Side-chain substitutions in a nanobody against a 2'-5' RNA ligase

The target is a 2'-5' RNA ligase from Planococcaceae: MQVLVLRFDYKLSTKLEHDSKDLHLASRRGNETQMPPHISLFSFEKINPATLKEQVNKWIEQQKQLDISFSSLGFFKQNGTFFVAPVVTKELETFHRELFSLISHLHTNEISPYLPGKWVPHSSLINKVPLTAWGPLFQRASLAFEPQSGKAVALECWSIVNGHAQTEWTYFLK

The starting binder is a 114-residue nanobody: QVQLVESGGGLVQVGGSLRLSCVVSGSISSTAAMGWYRQAPGKRREMVADIIARGFANYAGSVKGRFTISRDNAKKTSYLQMNNVKPEDTGVYYCRLIDDGIYWGQGTQVTVSS

A model of the two together, with the target as the first chain:
Amino acid sequence: MQVLVLRFDYKLSTKLEHDSKDLHLASRRGNETQMPPHISLFSFEKINPATLKEQVNKWIEQQKQLDISFSSLGFFKQNGTFFVAPVVTKELETFHRELFSLISHLHTNEISPYLPGKWVPHSSLINKVPLTAWGPLFQRASLAFEPQSGKAVALECWSIVNGHAQTEWTYFLK
Amino acid sequence: QVQLVESGGGLVQVGGSLRLSCVVSGSISSTAAMGWYRQAPGKRREMVADIIARGFANYAGSVKGRFTISRDNAKKTSYLQMNNVKPEDTGVYYCRLIDDGIYWGQGTQVTVSS
């Protein structure tokens, strides 16, 4: 599986890593390796990372860093996911829509969550939380939550191998 | 409601040229993306060209250097200039808009004859 992701500046990434680690420790999952903090833009069942690079390389050279403001805590109940949600600025929405238009012809079965108008941008803190742990863990997360902001500084392509992200390429935003 | 209307399809000789137009009616965002897809009989619909509002364009390998996509944002119109057409360019050409969702036109037939 390949994923296109936005990566954050060092300060915001470090804060989100800390928040994620806190929840993993509180749920007795401190030994789990965490993916770096990110917003997923699009995923593919299988695609050559070089093909994706060719589709975006000229467009990405003109993209500026994005202001990211995580203003709320949320969850996806079916996946057991707790996440922070960014303010959906015009710039973030435009970045996603333009990327989608450049790569959507390479289509996978996962296109529906990333459709313009249906995409729910988020940065996951913890996944696969069982219902038995839900109440206390979400209470902890909600009481610890503080609005936080920074910049999206890079577009990356990842291959997901055994639950680990392997970076295939990185483009830094201006 | 957003509607897309293609025009300019028809019969064209091998090596000839044809220009397709797609007019969008209704309200669309200034960042909407436009594109052209085609479907030959018995084949899947395939991308031909895409263009974002800022003018970046992508092309299928089979049409690169022969076809040019352009847009007029004020007229909410995209154009596909088809040059040096080949028999494999025959099919129904669909306009696509990406805005708050994906929108398709009804299609226009292009037939390349020898």

The site is largely helical, covering target residues from Q55 to Q62 and from T94 to L102, bordered by loops carrying Q63, S104, H105 and L115 to G117. Numbering is sequential along each chain and follows no antibody scheme. All structures and binding effects here are computed, not measured. Each variant is built on the current lead, initially the starting nanobody.

1. Variant: M34S with I98F; predicted classification: strongly affinity-reducing. Binder M34 in CDR1 has no persistent target contact, while I98 in CDR3 rests against target F100, S101 and P116. The variant cannot be placed reliably on the target. A phenyl ring may be too bulky here, or serine may undermine the nanobody's core, but the two effects cannot be separated.

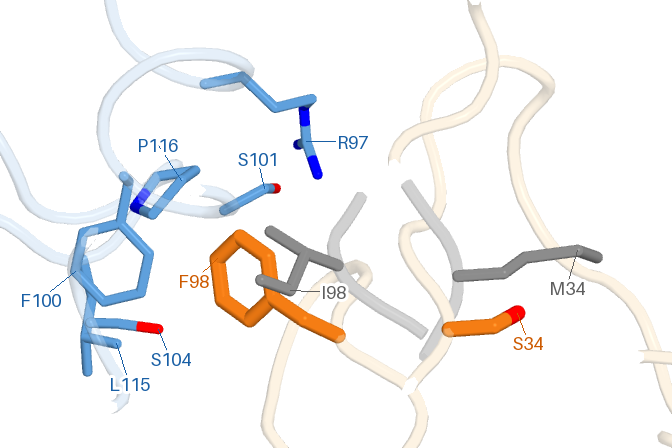
I98F and M34S with target R97, F100, S101 and P116; old side chains are gray, new ones orange and target residues blue. Here and below, any dashes link polar atoms that lie close in one sampled model; the text goes by what most predictions agree on, which may be fewer bonds.

2. The I52L variant is predicted to bind more strongly than the current lead, and replaces it. Both side chains at this CDR2 position lie against target E98, so the contacts do not explain the gain. Moving the branch one carbon away from the backbone may let it fit the helix more comfortably.

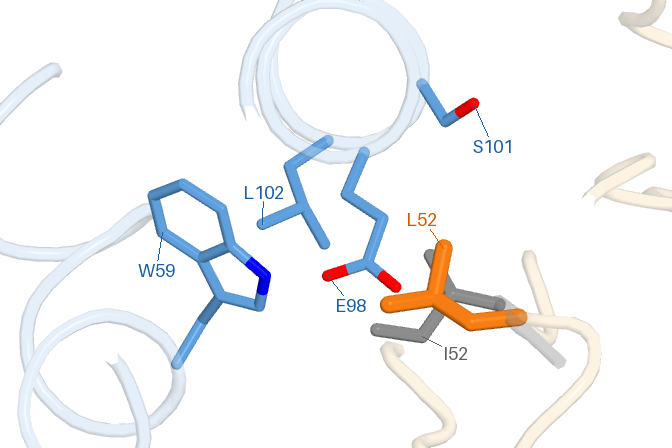
I52L beside target W59, E98, S101 and L102.

3. The model says I102T weakens the interface, so isoleucine stays. In CDR3 it covers target F100 and L115, whereas threonine makes no lasting contact, and binder S29 also loses its hydrogen bond to target R97. A small polar side chain is probably a poor match for this hydrophobic patch.

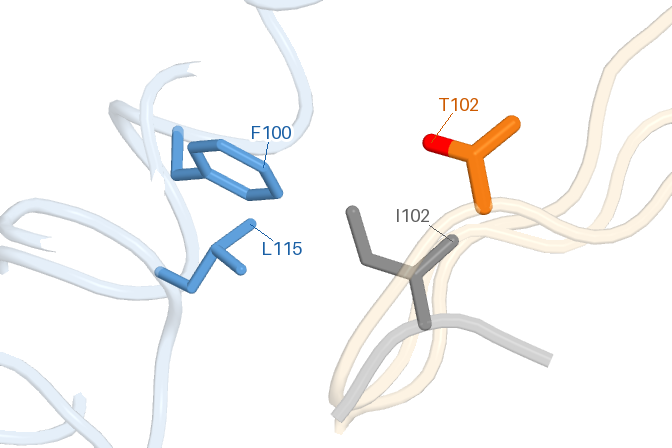
I102T beside target F100 and L115.

4. When you put I98L into the binder, predicted affinity falls, and the lead stands. Leucine meets target F100 and S101 just as isoleucine does, although the bond from binder S29 to target R97 disappears. The local contacts offer no explanation; isoleucine's shape may simply suit this spot better.

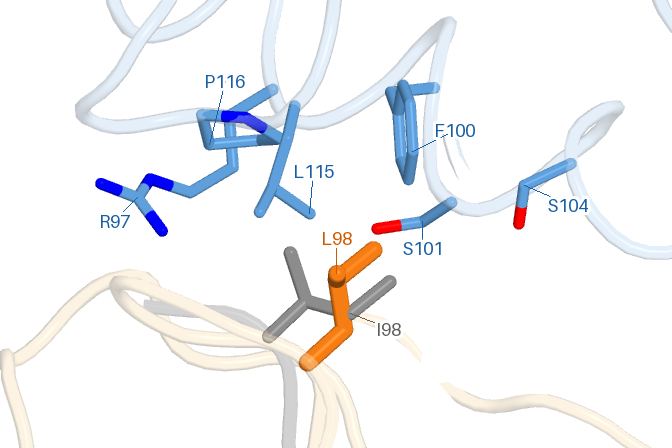
I98L among target R97, F100, S101, S104, L115 and P116.

5. With L52T, modelled binding worsens, and leucine is retained. Threonine still touches target E98, while nearby binder R54 switches its hydrogen bond from target Q62 to Q63. The cost may come from reduced nonpolar surface or a small rearrangement of CDR2.

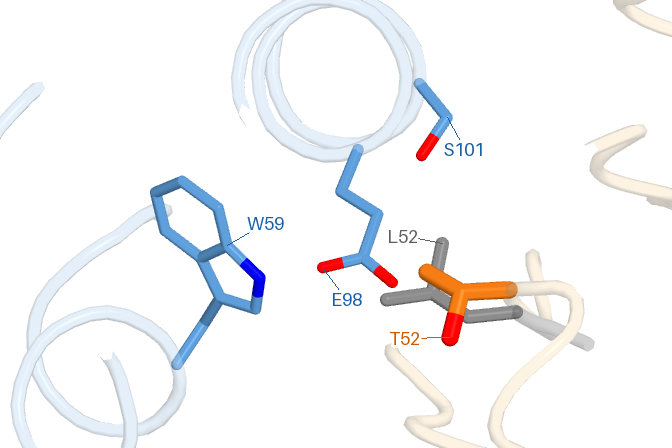
L52T beside target W59, E98 and S101.

6. Against the current lead, F56Y ties on predicted affinity and is not adopted. Either ring in CDR2 sits against target K58, W59, Q62 and L102, and tyrosine adds a hydrogen bond to the W59 backbone. Elsewhere, target R97 loses its bond to binder S29 and gains a salt bridge with binder D100, which also approaches the like-charged target E93. The hydroxyl's new bond may only repay the cost of removing it from water.

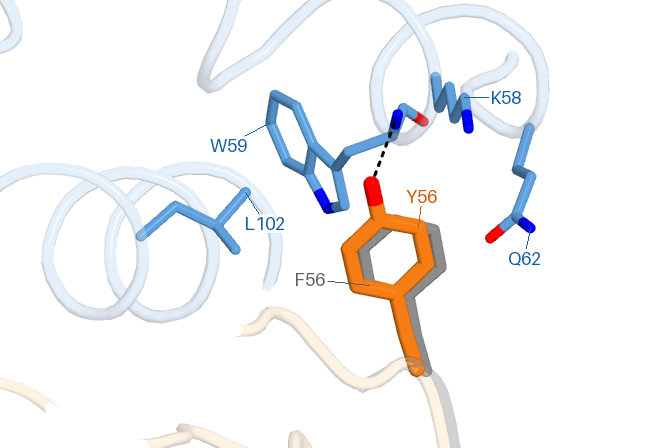
F56Y with target K58, W59, Q62 and L102.

7. N58Q is classed as strongly affinity-enhancing in the prediction, and becomes the lead. Asparagine at this CDR2 position hydrogen-bonds to target Q55. Glutamine keeps that bond, adds one to the backbone of target L102 and leans on that residue, presumably thanks to its extra methylene. Binder L52 now reaches target L102 too, and binder D100 pairs with target R97, albeit close to target E93.

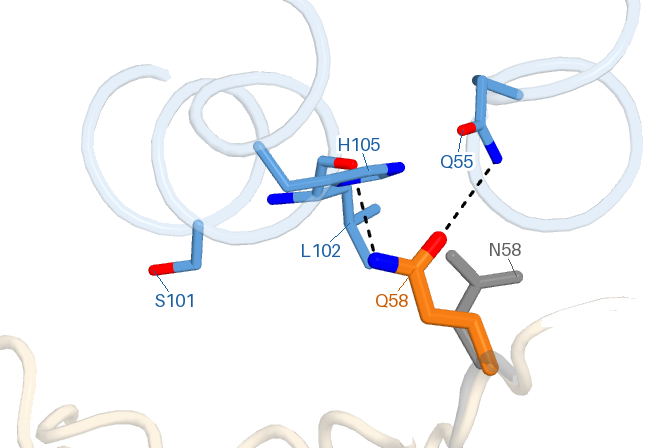
N58Q with target Q55, S101, L102 and H105.

8. The A32S variant is expected to bind less strongly than the current lead, and is dropped. Both residues at this CDR1 position only graze target R97. Binder L52 loses touch with target L102, and binder D100 leaves target R97 and E93, suggesting that the hydroxyl acts indirectly by shifting the loops.

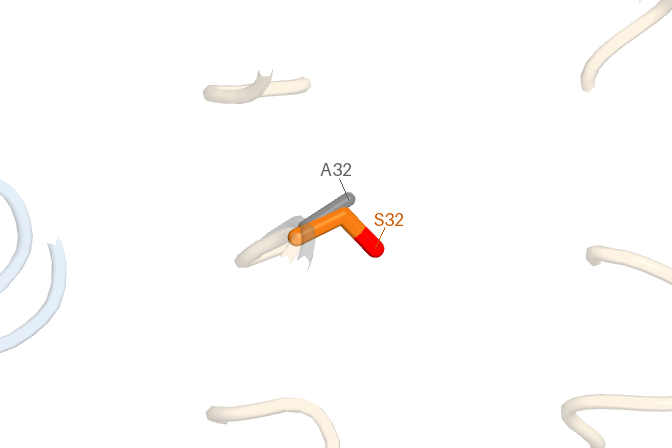
A32S, with no target residue near enough to be drawn.

9. The model says the reversion L52I greatly weakens the interface, so L52 remains. Leucine now spans target E98 and L102, but isoleucine reaches only E98, and binder R96 loses its hydrogen bond to the target S101 backbone. Together with the threonine result, this suggests that branching next to the backbone is unwelcome here.

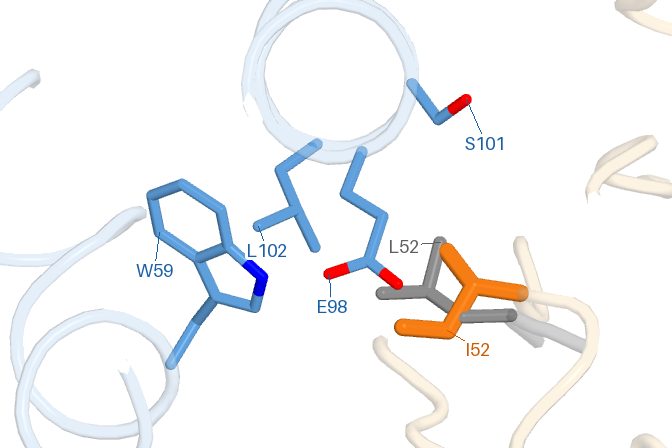
L52I beside target W59, E98, S101 and L102.

10. Put R96A into the binder and computed affinity falls steeply, leaving the lead unchanged. This CDR3 arginine hydrogen-bonds to target S104 and the S101 backbone; alanine has neither the reach nor the donor groups. Packing is also lost between binder L52 and target L102, and between binder I102 and target F100, so the arginine may help seat both loops.

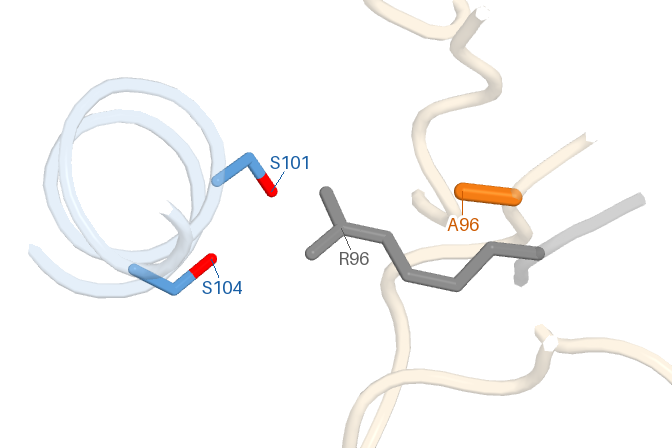
R96A with target S101 and S104.

11. For R96N with D100V, predicted binding worsens greatly, and neither is kept. Asparagine, though polar, makes neither of arginine's bonds, probably because it is too short. Valine in CDR3 removes the like-charge approach to target E93 but gives up the R97 salt bridge, merely brushing target R97, P116 and G117. Binder L52 again loses target L102. Given variant 10, losing arginine could suffice, but valine's share is unknown.

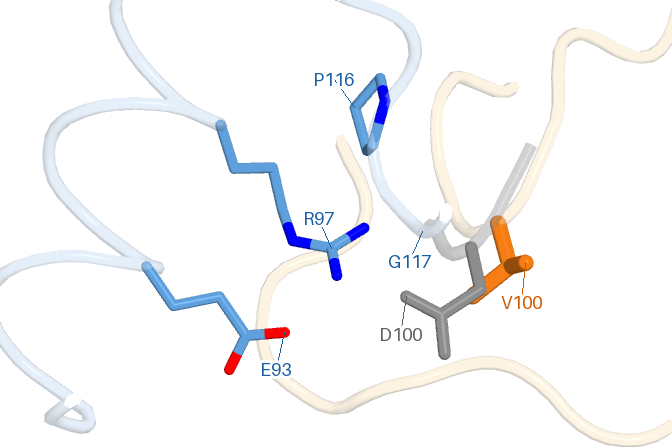
D100V with target E93, R97, P116 and G117.

12. Against the current lead, D100L with I102L loses on predicted affinity and is set aside. Leucine at binder position 100 forfeits the salt bridge and only skims target R97, P116 and G117. At binder position 102, leucine keeps target L115 but misses F100. Binder I98 gains target P116, while binder L52 loses target L102. Either substitution could be responsible.

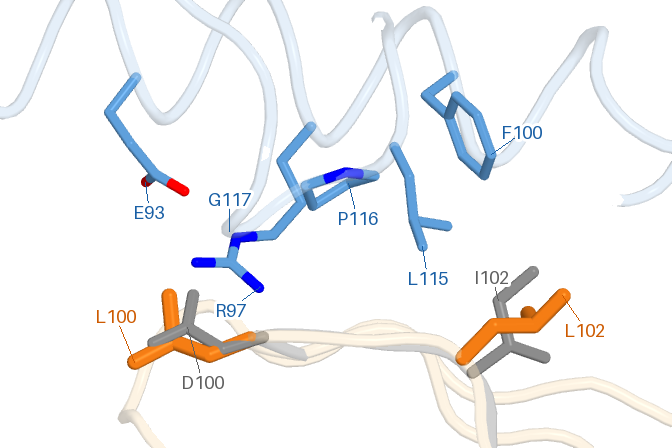
D100L and I102L with target E93, R97, F100, L115, P116 and G117.

13. Variant: F56G with D99E; predicted classification: strongly affinity-reducing. Glycine abandons all the ring's contacts with target K58, W59, Q62 and L102. In CDR3, glutamate has a backbone hydrogen bond to target R97 in place of aspartate's salt bridge. Among other shifts, binder D100 loses its own bridge and binder R96 its bond to target S101. The missing ring is a plausible cause, though it is not tested alone. The lead stands.

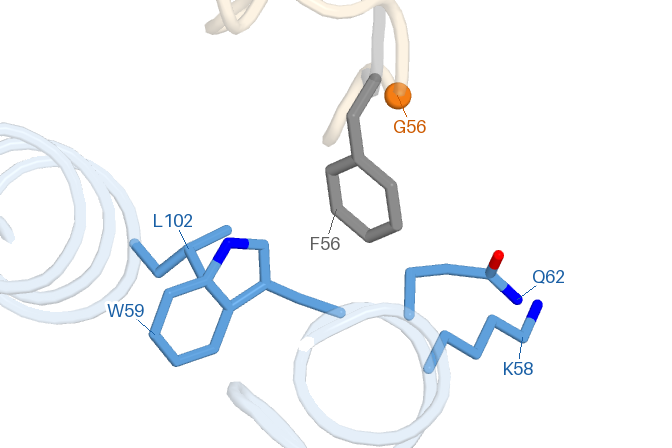
F56G with target K58, W59, Q62 and L102.

14. The variant combining A33G and G101D is predicted to bind more strongly, and both substitutions pass into the lead. Binder position 33 in CDR1 scarcely meets target S101 before or after. In CDR3, G101 shares a backbone hydrogen bond with target P116, whereas aspartate just grazes target L115. Binder D100 now bonds backbone to backbone with target G117, leaving both the R97 salt bridge and the like charge of target E93. CDR3 may have settled more favorably, but neither substitution can be credited alone.

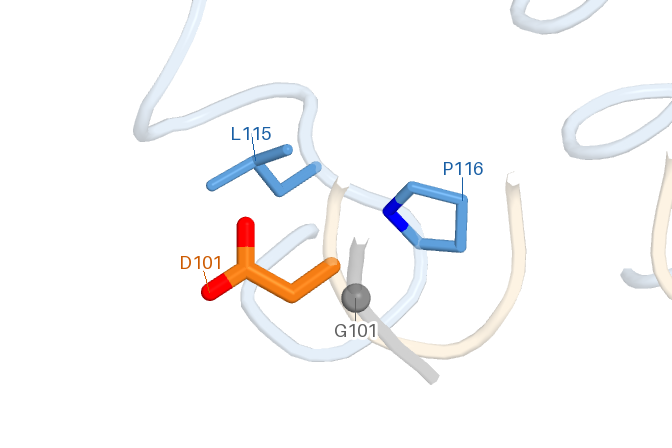
G101D beside target L115 and P116.

15. The model says S29N leaves the interface about as strong, and serine is kept. In CDR1, serine's hydrogen bond to target R97 gives way to simple packing, and binder D99 loses its salt bridge to the same arginine. These particular polar contacts appear to be replaceable.

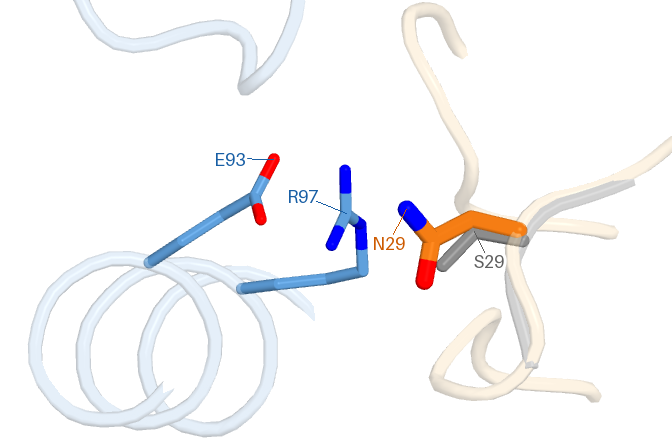
S29N beside target E93 and R97.

The best design is variant 14, which carries A33G, I52L, N58Q and G101D and is predicted to bind far better than the start, with a confidently modelled interface: QVQLVESGGGLVQVGGSLRLSCVVSGSISSTAGMGWYRQAPGKRREMVADILARGFAQYAGSVKGRFTISRDNAKKTSYLQMNNVKPEDTGVYYCRLIDDDIYWGQGTQVTVSS

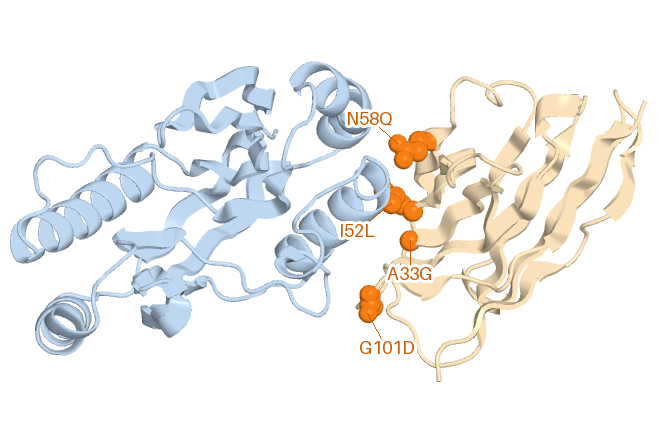
The final complex, with the target pale blue, the binder pale orange and side chains that differ from the start as orange spheres.

In CDR2, the predictions favor side chains that converge on target L102: leucine at binder position 52, glutamine at 58 to reach the target backbone, and probably an aromatic ring at 56, where phenylalanine and tyrosine do about equally well. In CDR3 they favor arginine at 96, a long hydrogen-bond donor for target S104, and isoleucines at 98 and 102 against target F100. Binder G33 and D101 are supported only as a pair. Binder T31, Y37, M47 and R54 also contact the target but are untested.

The predictions disfavor isoleucine or threonine at binder position 52, short side chains at 96, leucine at 98, threonine at 102 and serine at 32. Individual polar contacts to target R97 seem negotiable, and an extra hydrogen bond need not raise predicted affinity, so attend first to side-chain reach and shape.